The binder covered a patch of its target, a DUF370 domain-containing protein, made up of an exposed β-strand edge and the helices and loops beside it. Much of this surface was hydrophobic, with charged side chains around the rim. The starting design, a 94-residue minibinder, met it with two helices, a strand and several loops.

Target sequence: MMYVHAGNSRIIRTKSIIGIFDMDTATMAPATREFLKRAEKDGRLVNIREELPKSFIVTEDPGKKVYVSQLSVGALIGRSREGE

Starting design: SEEEEEIDEEDLRAAREVASYFSAYSGFSYEDVAAMVKTHLKRRRNRRRFRKLARYYRRLRRRSGGSEEPPSLGGKVVVFSDDEVTLYSYDELQ

The predicted pose of the binder on its target:
């Protein structure tokens, strides 16, 4: 597969993705919140949809964008773990 | 008892190595990335995965011939979910 569907008709090249993070668990750490704050300050944060963020995707795309998605990590990789 | 294993120096070294490569590819500071990666060291499974990732990144860099810039991650994606860190190939993202 060459693309991951990240919600709201946004697709991201799989070759560009270096990491996918669960929003709730990752942001329990202050360092992760600072990471995202710096991404936003640098103009690298792309909110795909503003409702209930569930994940963020770190990429090597031009501009080294960090995408915030309403889809869970499981949904992004084709596996759902939300029912648990 | 299985979840109570101590984090040893090799685990810490692998985690730091993974953070270094991730930082270089993402453009974020090593300090920020290292702090994020460190939150995942509590689980033995994650520590083993960091060792695998570190070996993979070392191999990838060696194949690039010592280029000053790190190569792309070579078709792998690191997934950080809950207490779990997983390495997926692009084919496995479906």
């Amino acid at each position: 597969m060459m693309y991951v569907h990240a919600g709201n008709s946004r697709i991201i090249r799989t070759k560009s993705i270096i990491g996918i993070f669960d929003m709730d668990t990752a942001t329990m750490a202050p360092a992760t919140r600072e990471f995202l704050k710096r991404a936003e300050k640098d103009g690298r944060l792309v909110n795909i949809r503003e409702e209930l963020p569930k994940s963020f995707i770190v990429t090597e795309d031009p501009g080294k964008k960090v995408y915030v998605s309403q889809l869970s990590v499981g949904a992004l990789i084709g596996r759902s773990r939300e029912g648990e | 008892s299985e979840e109570e294993e101590e984090i040893d120096e090799e685990d810490l070294r692998a985690a730091r190595e993974v953070a270094s490569y991730f930082s270089a590819y993402s453009g974020f500071s090593y300090e920020d990335v290292a702090a994020m990666v460190k939150t995942h060291l509590k689980r033995r499974r994650n520590r083993r995965r960091f060792r695998k990732l570190a070996r993979y990144y070392r191999r990838l860099r060696r194949r690039s011939g010592g280029s000053e810039e790190p190569p792309s991650l070579g078709g792998k994606v690191v997934v950080f979910s809950d207490d779990e860190v997983t390495l997926y190939s692009y084919d496995e993202l479906q």

Every structure and every change in binding described here was calculated, and none was measured. All substitutions were in the binder.

## Trial 1: positions 35, 77 and 79

Changing alanine 35 to serine, valine 77 to isoleucine and valine 79 to phenylalanine decreased predicted affinity. Both valines had rested against the target's Ile20, and Val77 also against its Ile17. The variant could not be placed reliably, so crowding by the larger side chains was only a possibility.

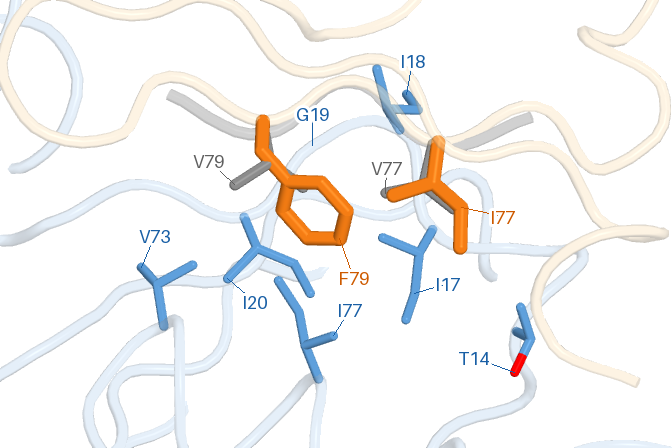
Valine 77 to isoleucine and valine 79 to phenylalanine near the target's Ile17 and Ile20, with old side chains gray, new ones orange and target residues blue. Only one of the repeated predictions is pictured each time, with dashes for its possible hydrogen bonds; the text counts only contacts that most of the models share.

## Trial 2: positions 26 and 91

Serine 26 to glutamate, with aspartate 91 to valine, was disfavored by the calculation. Ser26 had made a backbone hydrogen bond with the target's Arg44, while Asp91 had no steady partner. Glutamate might seem a good match for arginine, but no dependable pose emerged to show such a pairing.

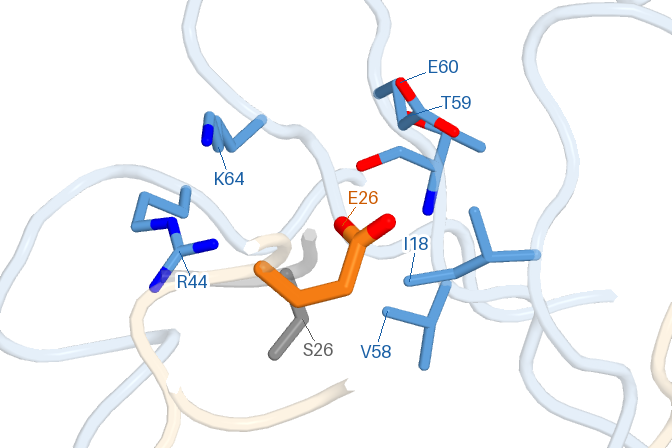
Serine 26 to glutamate, overlaid on the earlier pose, near the target's Arg44, Glu60 and Lys64.

## Trial 3: positions 22 and 72

With phenylalanine 22 to tyrosine and serine 72 to histidine, a weaker binder was expected. Phe22 had lain against the target's Ile18, Gly19, Phe21 and Val58, whereas Ser72 only grazed its Glu60. A hydroxyl may be costly in that nonpolar pocket, though the variant's position was too uncertain to tell.

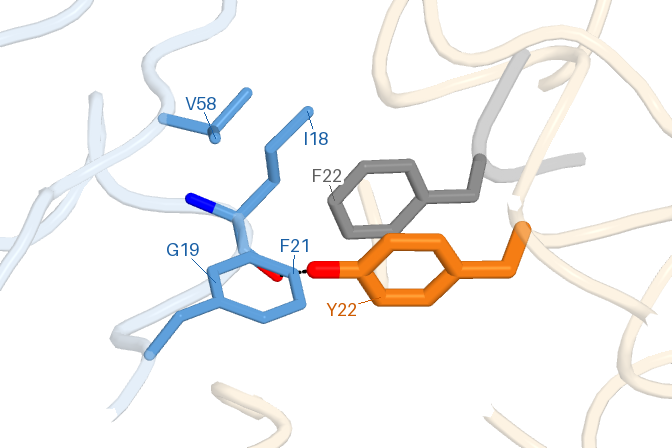
Phenylalanine 22 to tyrosine beside the target's Ile18, Gly19, Phe21 and Val58.

## Trial 4: positions 25 and 81

Tyrosine 25 to lysine and serine 81 to aspartate together increased predicted affinity, giving a new running best. Lysine kept tyrosine's packing against the target's Ile18 and Glu60 and the backbone hydrogen bond to its Lys64; a positive charge plausibly suited that glutamate. Asp81 gained contact with the target's Val73, despite sitting near its like-charged Asp22. The binder's Gln94 also gained hydrogen bonds, so the source of the benefit was unclear.

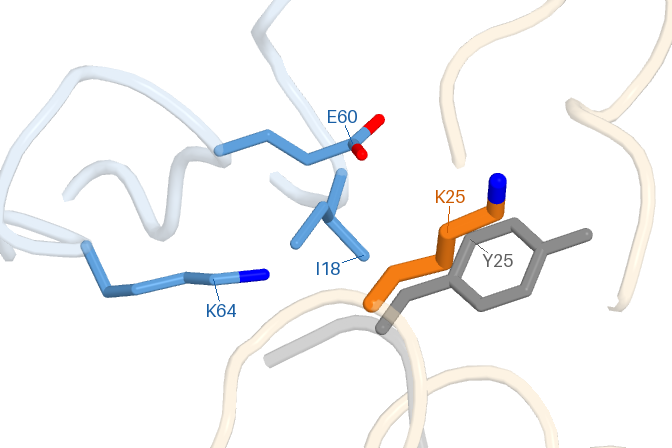
Tyrosine 25 to lysine beside the target's Ile18, Glu60 and Lys64.

## Trial 5: positions 80, 81 and 94

Phenylalanine 80 to leucine, aspartate 81 to tyrosine and glutamine 94 to methionine were predicted to diminish binding. Leu80 preserved the strand pairing with the target's Ile20 and Asp22, and Tyr81 removed the like charge. Met94, however, moved to the target's Met2 and Thr14, giving up hydrogen bonds to its Leu76 and Ile77, which may have contributed.

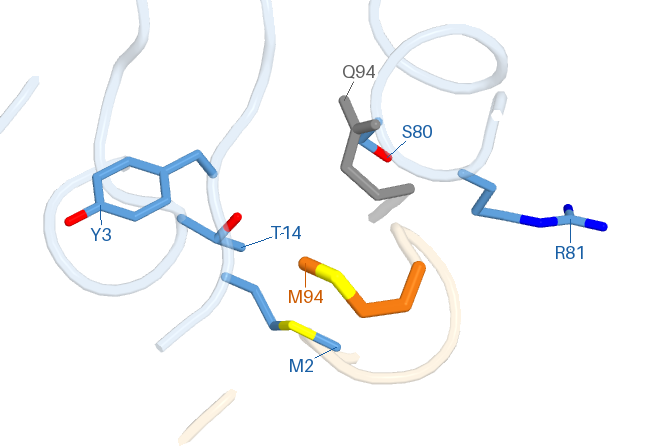
Glutamine 94 to methionine, with the old binder overlaid on the new pose, near the target's Met2, Tyr3 and Thr14.

## Trial 6: positions 24, 27, 35 and 80

Alanine 24 to serine, glycine 27 to phenylalanine, alanine 35 to glutamine and phenylalanine 80 to serine left the design far less likely to bind, by the model. Of the original residues, only Phe80 had made substantial contact, including with the target's Phe21. Losing its ring or the flexible glycine could have mattered, but there was no trustworthy pose to inspect.

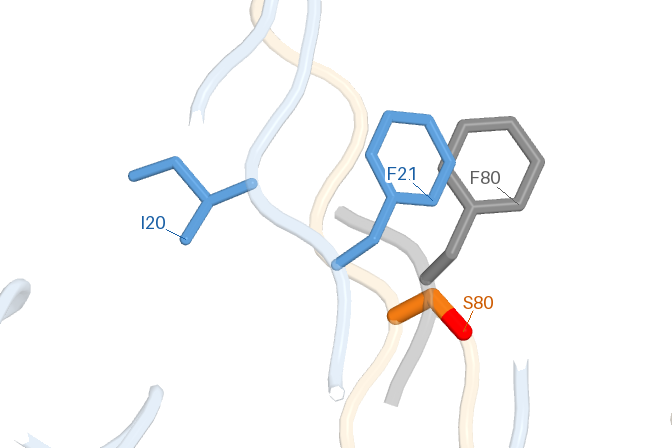
Phenylalanine 80 to serine beside the target's Ile20 and Phe21.

## Trial 7: positions 32 and 82

Predicted affinity fell with aspartate 32 to glutamate and aspartate 82 to valine. Glu32 retained the salt bridge to the target's Arg38, and Val82 met its Asp22 and Thr25 more closely than aspartate had. These local contacts did not explain the decline, although the binder's Gln94 again lost its hydrogen bonds.

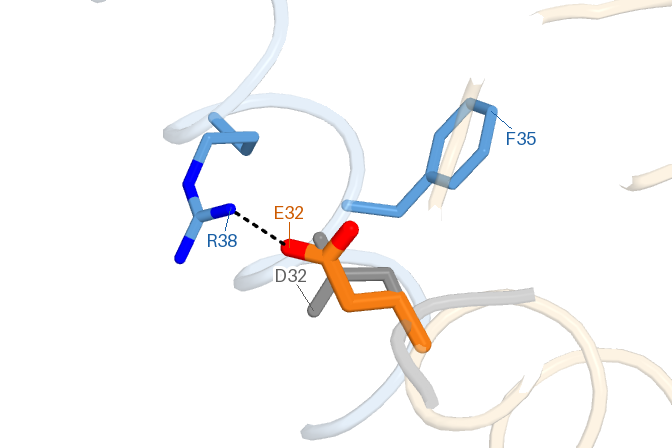
Aspartate 32 to glutamate near the target's Phe35 and Arg38.

## Trial 8: positions 22 and 40

Phenylalanine 22 to isoleucine, with histidine 40 to phenylalanine, was predicted to boost binding, and both were carried forward. The smaller Ile22 kept only the target's Ile18. Meanwhile Phe40, replacing a histidine with no steady contact, reached the target's Phe21, Thr25 and Ala26. One ring thus seemed to take over from another against Phe21, though neither substitution was tested alone.

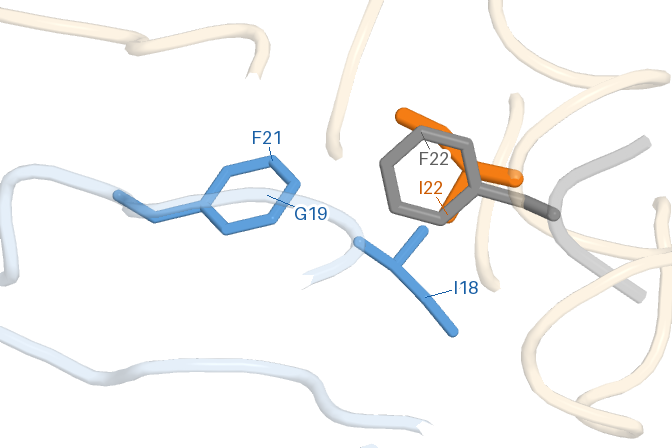
Phenylalanine 22 to isoleucine beside the target's Ile18, Gly19 and Phe21.

## Trial 9: positions 26, 80, 81 and 90

The combination of serine 26 to threonine, phenylalanine 80 to leucine, aspartate 81 to leucine and tyrosine 90 to tryptophan was strongly disfavored by the calculation. The first three largely preserved their contacts. Trp90 left the target's Lys15 and spread over its Met1, Val4, Thr14 and Ile77, while the binder's Phe40 and Val79 lost packing. The bulky ring may have disturbed the fit.

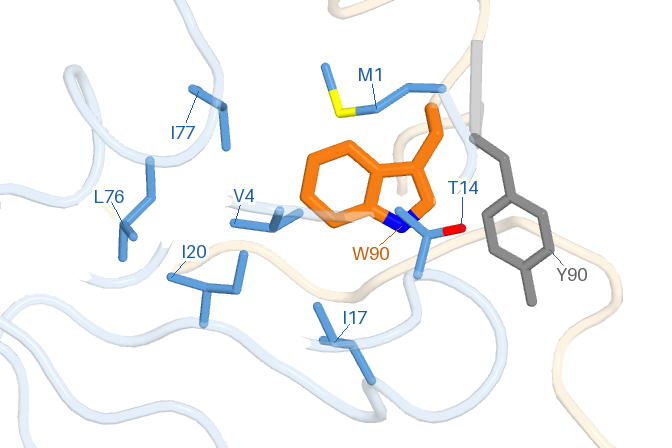
Tyrosine 90 to tryptophan near the target's Met1, Val4, Thr14 and Ile77.

## Trial 10: positions 80 and 90

Phenylalanine 80 to threonine and tyrosine 90 to phenylalanine yielded a design expected to bind more weakly. Thr80 held the strand pairing and added a hydrogen bond to the backbone of the target's Asp22. Phe90, like tryptophan, abandoned the target's Lys15 for its Val4 and Ile77. Either that shift or the smaller side chain at 80 could have been responsible.

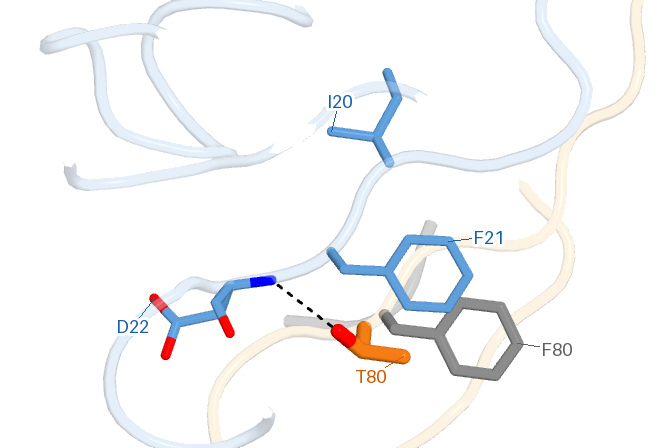
Phenylalanine 80 to threonine beside the target's Ile20, Phe21 and Asp22.

## Trial 11: positions 36, 53, 78 and 91

Methionine 36 to leucine, leucine 53 to methionine, valine 78 to methionine and aspartate 91 to glutamate raised predicted affinity, and this variant became the running best. Leu36 kept methionine's place against the target's Phe21, Thr32, Phe35 and Phe56, where a less flexible hydrophobic side chain may have helped. Met78 maintained the backbone bond to the target's Ile20, and the other two made little or no contact. The binder's Phe28 regained packing on the target's Arg38, but contacts were also lost, leaving no clear explanation.

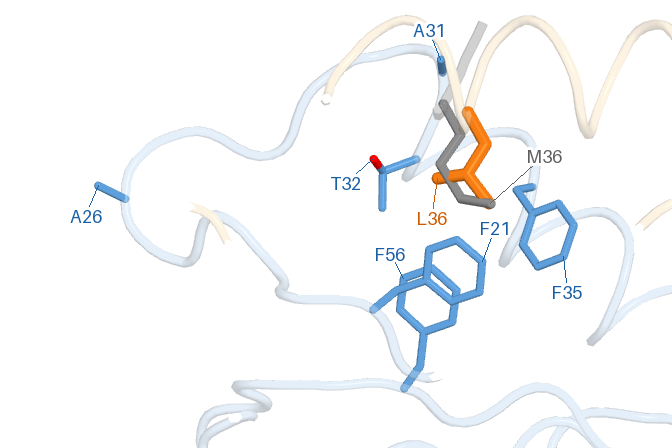
Methionine 36 to leucine among the target's Phe21, Thr32, Phe35 and Phe56.

## Trial 12: positions 28, 78, 82 and 90

Phenylalanine 28 to methionine, methionine 78 to valine, aspartate 82 to glutamate and tyrosine 90 to glutamate sharply decreased predicted affinity. Phe28 had spanned the target's Phe35, Arg38, Ala39, Arg44 and Val66; methionine reached only Phe35. The binder's nearby Ser26 and Leu36 lost contacts too. The other substitutions kept or added contacts, making the missing ring the likeliest cause.

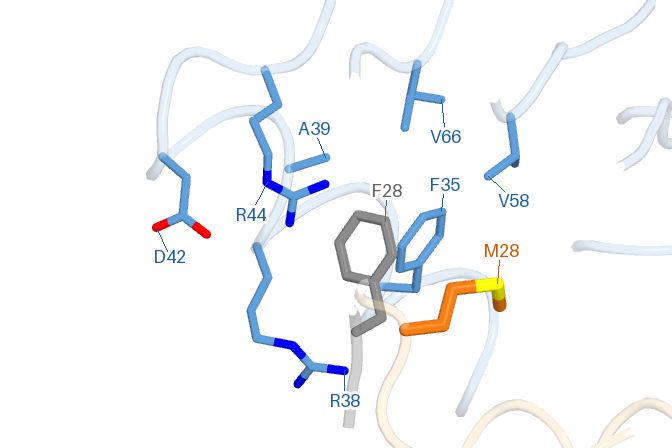
Phenylalanine 28 to methionine near the target's Phe35, Arg38, Ala39, Arg44 and Val66.

## Trial 13: positions 27 and 77

After glycine 27 to aspartate and valine 77 to histidine, the design was much less likely to bind, by the model. Asp27 formed a salt bridge with the target's Arg44, but the binder shifted, and its Ser26 lost the hydrogen bond to that arginine. The more polar His77 traded the target's Ile20 for Thr14. The new charge pairing apparently could not offset the disrupted fit.

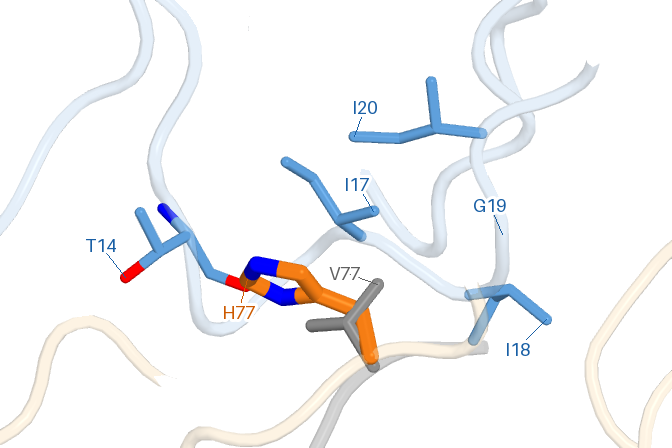
Valine 77 to histidine near the target's Thr14, Ile17 and Ile20.

## Trial 14: positions 28 and 94

Phenylalanine 28 to leucine, paired with glutamine 94 to glutamate, was predicted to diminish binding. Like methionine, leucine kept only the target's Phe35, and the binder's Lys25 and Ser26 lost their backbone hydrogen bonds. Glu94 picked up the target's Met2. The repeated pattern suggested that this pocket needed a broad ring as well as hydrophobicity.

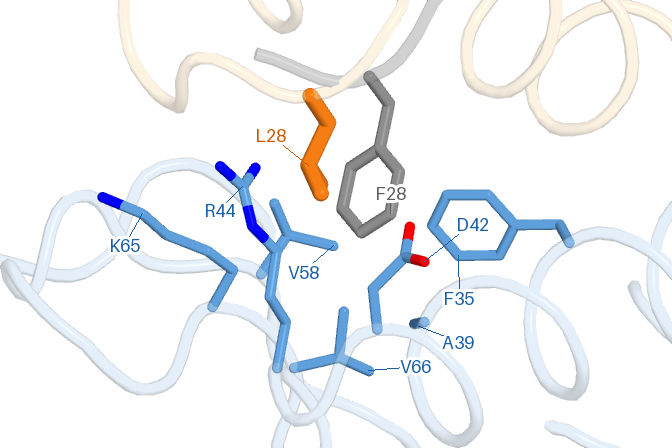
Phenylalanine 28 to leucine near the target's Phe35, Ala39, Arg44 and Val66.

## Trial 15: positions 22 and 94

A weaker binder was expected from isoleucine 22 to leucine with glutamine 94 to tyrosine. Leu22 only brushed the target's Ile18, against which isoleucine had packed, and the binder's Val77 lost the target's Ile20. Tyr94 remained as peripheral as glutamine. Isoleucine's branching close to the backbone may have fitted better.

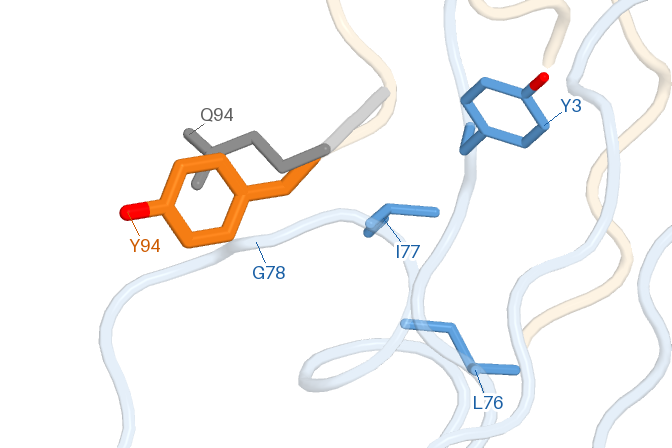
Glutamine 94 to tyrosine near the target's Tyr3, Ile77 and Gly78.

## Trial 16: positions 39, 50 and 68

Threonine 39 to serine, phenylalanine 50 to isoleucine and glutamate 68 to aspartate were favored by the calculation and retained. Ser39 made lighter contact with the target's Ala29 than threonine had, and positions 50 and 68 had no steady target contact before or after. The contacts did not account for the gain.

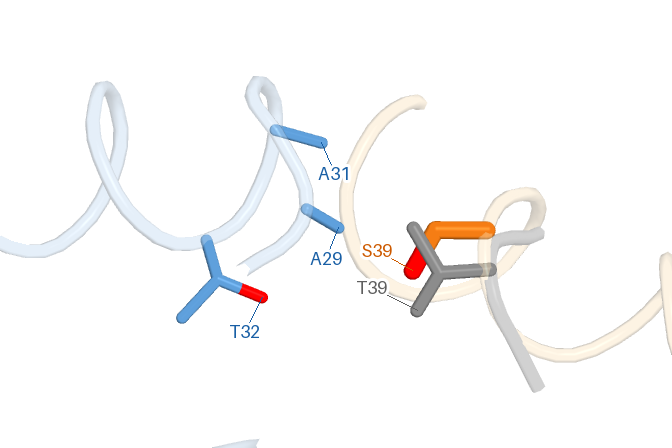
Threonine 39 to serine near the target's Ala29, Ala31 and Thr32.

## What the predictions favored

The best design combined the substitutions of trials 4, 8, 11 and 16. Its interface was modelled with confidence, and its predicted binding was far better than the starting design's.

Final design: SEEEEEIDEEDLRAAREVASYISAKSGFSYEDVAALVKSFLKRRRNRRRIRKMARYYRRLRRRSGGSDEPPSLGGKVMVFDDDEVTLYSYEELQ

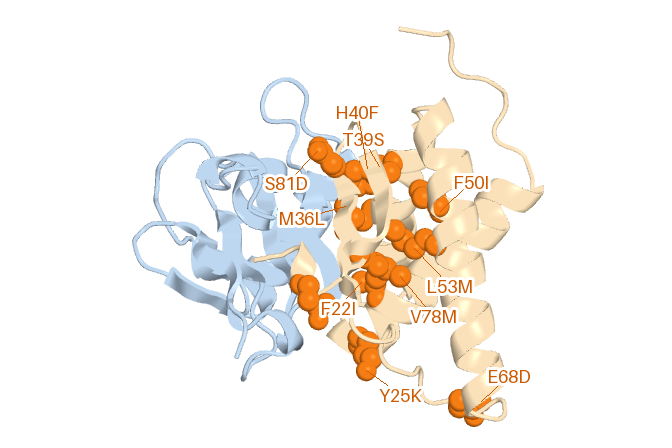
The final complex, with the target pale blue, the binder pale orange and side chains that differ from the start as orange spheres.

Because substitutions came in groups, preferences at single positions remained inferences. The predictions favored a binder strand paired through the backbone of positions 78 and 80 with the target's Ile20 and Asp22, with a compact valine at 77. They favored phenylalanines at 40 and 80 and leucine at 36 around the target's Phe21, isoleucine at 22 against its Ile18, and phenylalanine at 28 between its Phe35 and Val66. At the rim, the favored binder had Lys25, Ser26 and Asp32 meeting the target's Lys64, Arg44 and Arg38, respectively, and Tyr90 against its Thr14 and Lys15.

The changes to avoid, by these calculations, were losing the ring at 28, enlarging 27 or 77, and replacing the binder's Phe80 or Tyr90. An added salt bridge or hydrogen bond was not enough to raise predicted affinity when the surrounding packing suffered.